# Side-chain swaps in a minibinder against a YdhG-like protein

The target was a YdhG-like domain-containing protein from Myxococcus.

Target sequence: MRAADFAHGPGYAASTSPLEMSWCWREATRVSNRSEEVERFMQELEHARKDEVESLRTAILAAHPGIAERIKWNAPSFCFKDDDRVTFKLKPKDCVQLIFHRGAKVKATQGFSFDDTSGLLQWAAPDRAIVTLRDLAEVKAKKKALCQVVVQWMEATSQ

Starting minibinder: MLVEEIKKLLKSGSPKSYIRVLEYALEALKEYKRSPPSTISEAIALLLQFFIENVPDEEDKEIMEKLYQGYLFDLEESIKKIEELLKKYKEKQ

All structures and changes in binding described here were computed from modelled interfaces, and none was measured.

## 1. S38N

The S38N mutant was predicted to be affinity-neutral relative to its parent, the best design so far and here the starting sequence. In a binder loop, S38 had only grazed target A124, A125 and P126. Asparagine instead rested against target W123 and hydrogen-bonded to its backbone. The new bond brought no evident gain, perhaps because a loop amide can be satisfied as easily by water. The swap was not kept.

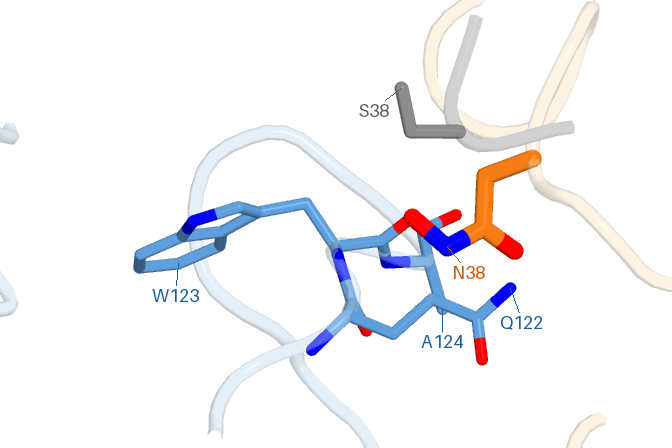
S38N near target Q122, W123 and A124, with the old binder overlaid on the new pose, the old side chain gray, the new one orange and target residues blue. These views use one predicted model apiece and draw its polar contacts as dashes; a bond that most other predictions lack is treated as absent in the text.

## 2. Q49R

For the Q49R variant, predicted binding strength grew greatly. Q49, on binder helix 3, had made only glancing contact with target V106, whereas arginine hydrogen-bonded to the backbone of target K107. Binder Q69 also gained a backbone hydrogen bond to target R128. Arginine's length and capacity to donate hydrogen bonds probably let it secure a stretch of main chain that glutamine had not engaged. This mutant became the parent.

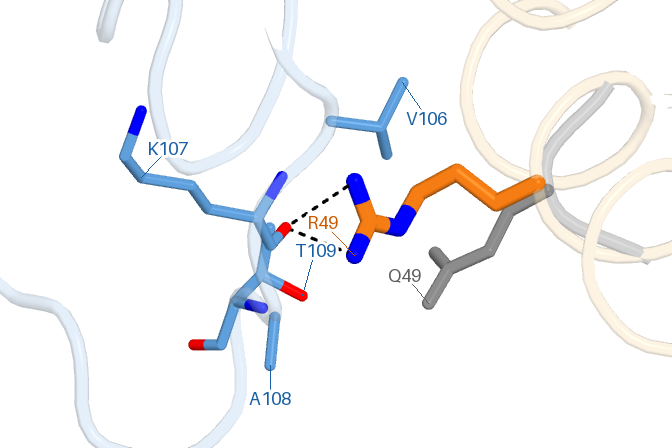
Q49R beside target V106 to T109, with the old binder overlaid on the new pose.

## 3. E65W

The E65W mutant looked like a large step backward in predicted binding and was discarded. E65, on binder helix 4, had lain against target V106, and tryptophan spread across A104, K105 and V106 of that loop. Binder Q69 gained contact with target G103, and binder Y68 gained a backbone hydrogen bond to R128 but lost its packing on V106. The bulky indole may have disturbed a useful arrangement even while covering more surface.

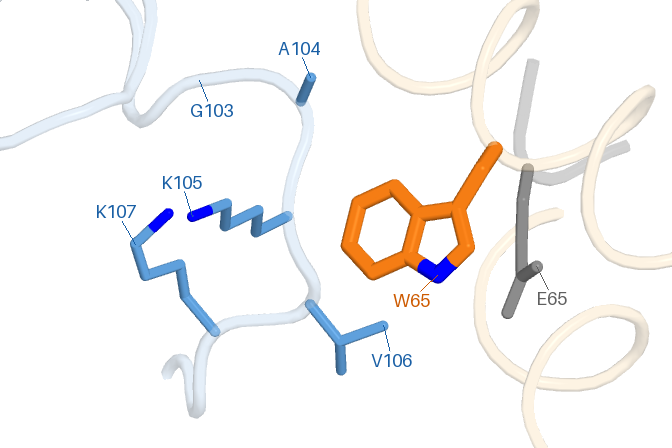
E65W alongside target G103 to K107.

## 4. R49M+L72G

For R49M+L72G, the model expected binding to fall sharply. In the parent, R49 bonded to the target K107 backbone, while L72 on helix 4 sat against target I99, A124 and R128 and made a backbone hydrogen bond to K89. The mutant could not be placed reliably on the target and was dropped. Methionine lacks arginine's hydrogen-bond donors, and glycine both removes a hydrophobic side chain and loosens a helix, so either swap could have been responsible.

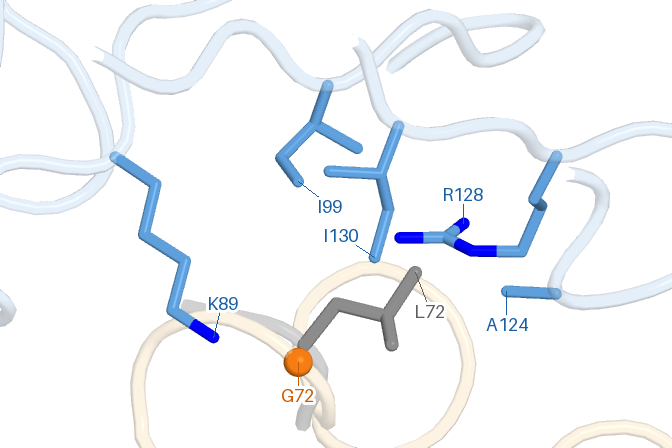
L72G near target K89, I99, A124, R128 and I130, with the variant overlaid on the earlier design's pose.

## 5. E65Y

E65Y was classed as affinity-reducing in the prediction, and the parent was retained. Tyrosine touched target V106 just as glutamate had, so the contacts did not explain the loss. With tryptophan also unfavorable, position 65 seemed better served by a flexible acid than by an aromatic ring, possibly because the neighboring target segment is rich in lysine.

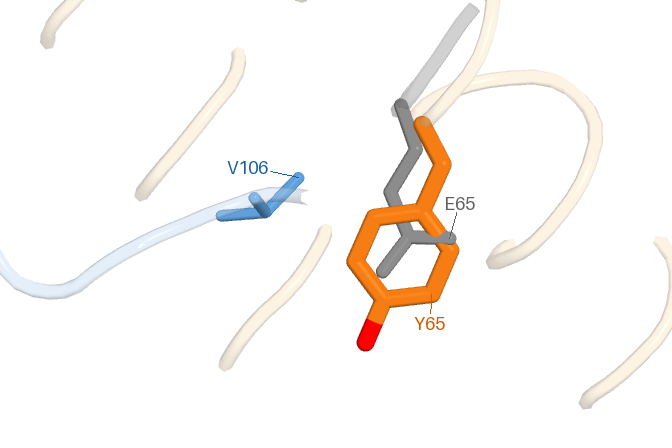
E65Y next to target V106.

## 6. E42F

For the E42F variant, the computed strength of binding grew. E42, on helix 3, had engaged the target only through a main-chain hydrogen bond with A124. Phenylalanine preserved that bond and lay across target W123, A124, A125 and P126, where a strand runs into a loop. Elsewhere, binder Q69 gained a hydrogen bond to the target G103 backbone. This largely nonpolar patch plausibly suited a flat ring better than a carboxylate, and the swap was carried forward.

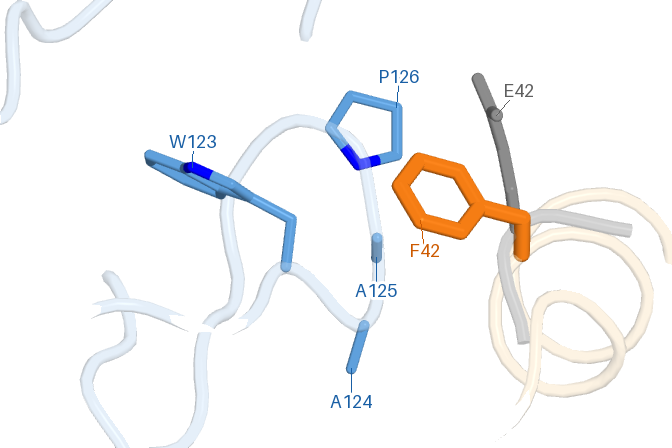
E42F with target W123, A124, A125 and P126.

## 7. R49F

In the model, the R49F mutant looked like a step backward for binding. In this parent, R49 both bonded to the target K107 backbone and formed a salt bridge with target D127. Phenylalanine replaced these with packing on V106 and A108, and binder Q69 lost its hydrogen bonds to the K105 backbone and to R128. Nonpolar contact apparently could not make up for the polar links, so arginine stayed.

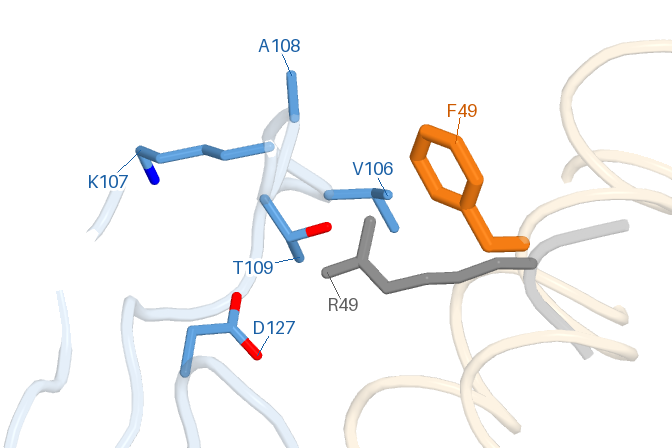
R49F among target V106 to T109 and D127.

## 8. Y68W+L72V

Binding was expected to fall steeply for Y68W+L72V, which yielded no dependable bound structure and was set aside. Y68, on helix 4, had packed against target V106 and R128 and hydrogen-bonded to D127, while L72 contacted I99, A124 and R128. Tryptophan is larger than tyrosine and lacks its hydroxyl, and valine is shorter than leucine and less suited to a helix. Both swaps conserved broad chemical character, suggesting that at least one position required a closer fit.

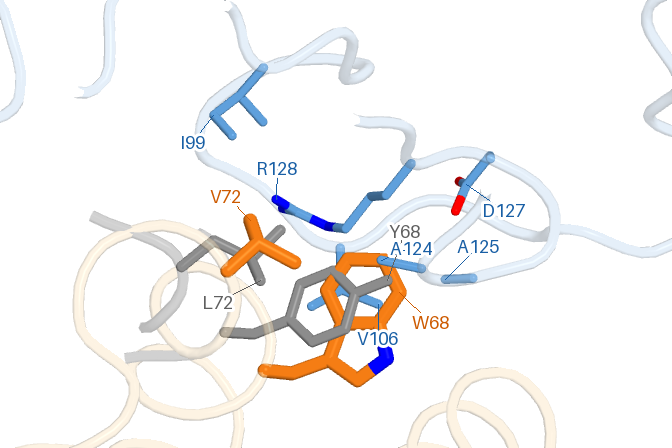
Y68W+L72V near target I99, V106, A124, A125, D127 and R128.

## 9. Q69D+F73L

The prediction placed Q69D+F73L in the affinity-enhancing class, and both helix 4 swaps entered the parent. Q69 had touched target W73 and A104 and hydrogen-bonded to R128 and the backbones of G103 and K105. Aspartate instead packed on H101, G103 and A104, bonding to H101 and the backbones of the other two, although it came close to the like charge of target D83.

At binder position 73, leucine retained phenylalanine's contacts with target W73, T87, K89 and I99, exchanging F88 for H101. Binder Y68 gained packing on target D127 and a backbone hydrogen bond to R128, and binder Y71 came to rest on R128. The smaller pair may have let the helix settle more snugly, but neither swap could be credited separately.

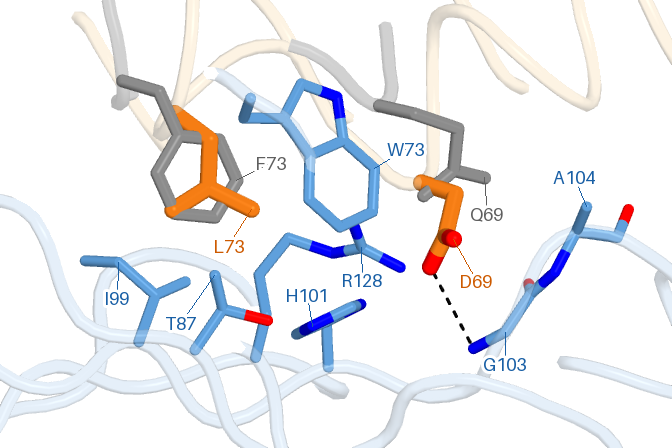
Q69D+F73L with target W73, T87, I99, H101, G103, A104 and R128.

## 10. S41M

For the S41M variant, predicted binding strength shrank drastically. S41, on helix 3, had sat against target A124 and hydrogen-bonded to its backbone. With methionine the model found no convincing pose, probably because a longer side chain without a hydroxyl could neither make that bond nor fit comfortably so near the strand. Serine was retained.

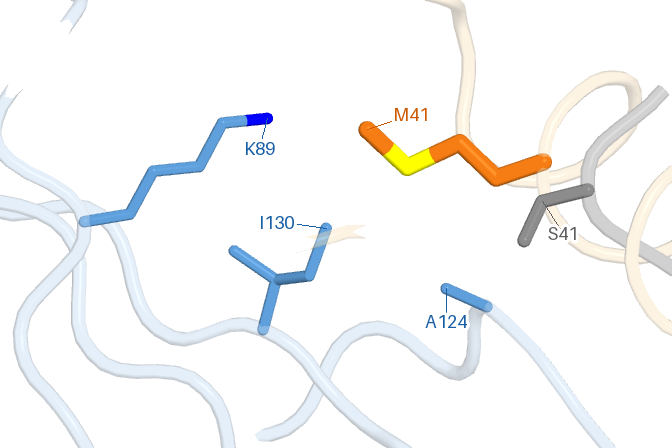
S41M near target K89, A124 and I130.

## 11. L46E+Y71F

The L46E+Y71F mutant looked like an improvement in predicted binding and became the parent. Neither leucine nor glutamate at position 46, on helix 3, contacted the target consistently. At position 71, on helix 4, phenylalanine leaned on target R128 as tyrosine had, while binder Y68 lost its packing on D127. These contacts did not account for the gain, which could have come from either swap or both.

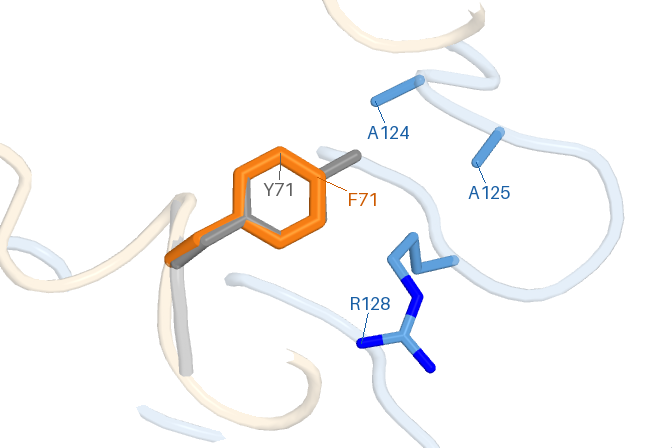
Y71F beside target A124, A125 and R128.

## 12. S41L

For S41L, the model expected binding to fall. Leucine still touched target A124 but lost serine's hydrogen bond to its backbone, and the return of binder Y68 packing on target D127 did not compensate. The penalty was milder than with methionine, yet both results pointed to a need for a small hydrogen-bonding side chain. The swap was rejected.

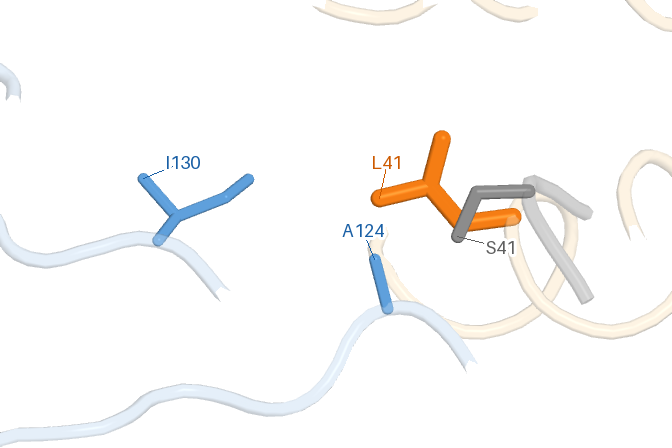
S41L near target A124 and I130.

## 13. P36Q

P36Q was classed as neutral for predicted affinity and was not adopted. P36, in a binder loop, had no persistent contact with the target, and glutamine merely brushed target K89. Binder Y68 again picked up packing on target D127. Like position 38, this loop site appeared peripheral to the interface.

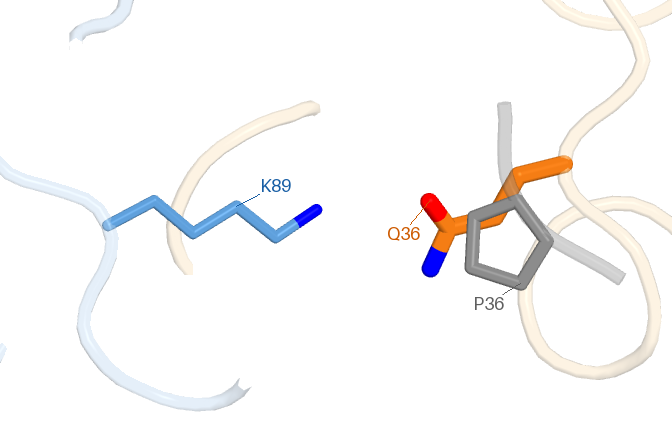
P36Q near target K89.

## 14. A45F+L72E

For the A45F+L72E variant, the modelled strength of binding shrank severely, and no reliable complex emerged. A45, on helix 3, had lightly touched target A125, so phenylalanine may have lacked room. L72E put a charge where leucine had packed against target I99, A124 and R128, a probable cost despite the nearby arginine. The pair was discarded. Every mutant altering L72 had lost its pose, although each carried a second swap.

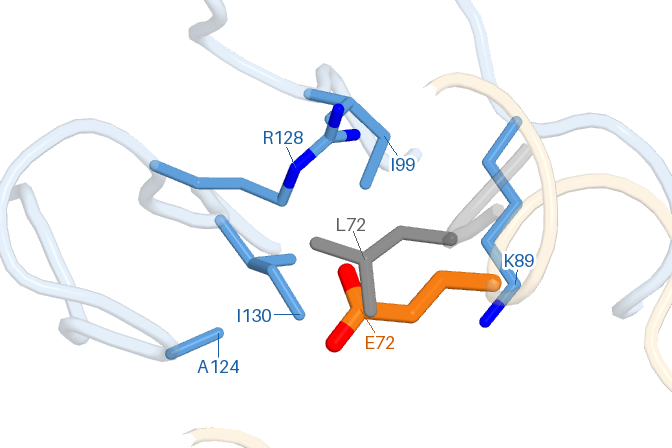
L72E among target K89, I99, A124, R128 and I130.

## 15. E76D

The E76D mutant looked like a wash in predicted binding. On binder helix 5, either acid formed a salt bridge with target K91, whose flexible side chain could presumably accommodate the shorter partner. The parent kept glutamate.

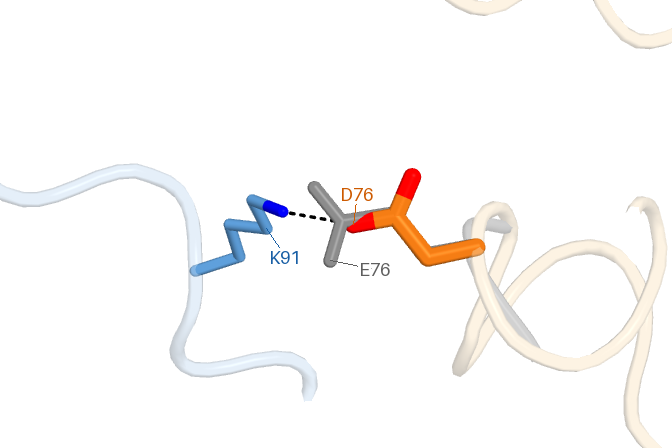
E76D opposite target K91.

## 16. Y68D

For Y68D, the model expected binding to fall heavily. Y68 had spanned target V106 and R128, with a hydrogen bond to D127 and a backbone hydrogen bond to R128. The aspartate mutant had no trustworthy pose and was dropped. Removing the ring probably cost that packing while bringing a negative charge toward D127. As a lone swap, it showed directly how much the prediction depended on this position.

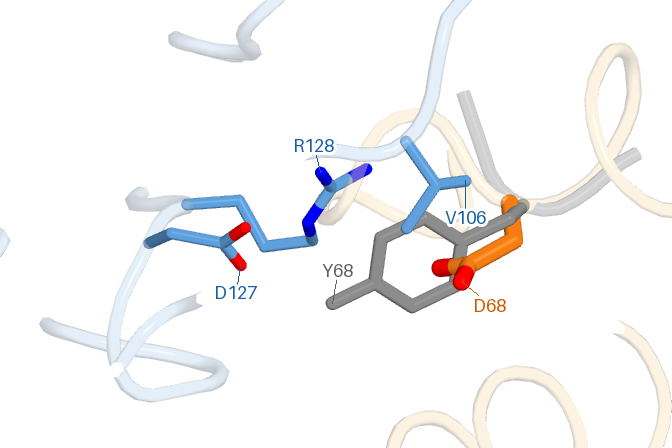
Y68D near target V106, D127 and R128, with the variant overlaid on the earlier design's pose.

## The resulting design and the target's preferences

The best design was mutant 11, which carried E42F+L46E+Q49R+Q69D+Y71F+F73L. It had a confidently modelled interface and was predicted to bind far better than the starting sequence.

Final minibinder: MLVEEIKKLLKSGSPKSYIRVLEYALEALKEYKRSPPSTISFAIAELLRFFIENVPDEEDKEIMEKLYDGFLLDLEESIKKIEELLKKYKEKQ

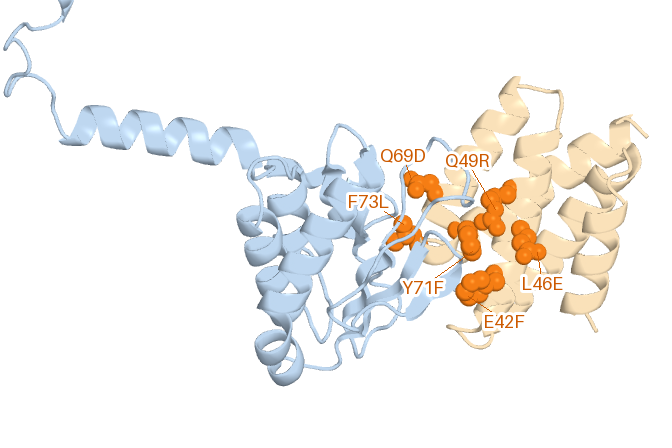
The final complex, with the target pale blue, the binder pale orange and side chains that differ from the start shown as orange spheres.

Binder helices 3 and 4 carried most of the interface. On helix 3, the predictions favored a small hydrogen-bonding serine at 41 against target A124 and a phenylalanine at 42 over W123 to P126. They also favored arginine at 49, although its partners varied and in the final model it simply packed on target T109.

On helix 4, the predictions favored tyrosine at 68 between target V106, D127 and R128, and probably leucine at 72 against I99, A124 and R128. D69 and L73 were favored as a pair, providing hydrogen bonds to the target H101 to A104 loop and hydrophobic packing around W73, T87 and I99. E46 and F71 were likewise supported only together. Either acid served at binder position 76, opposite target K91.

The predictions argued against large hydrophobic residues at binder position 41, aromatic rings at 49 or 65, aspartate at 68 and, less certainly, any replacement of L72. The loop swaps at 36 and 38 offered little.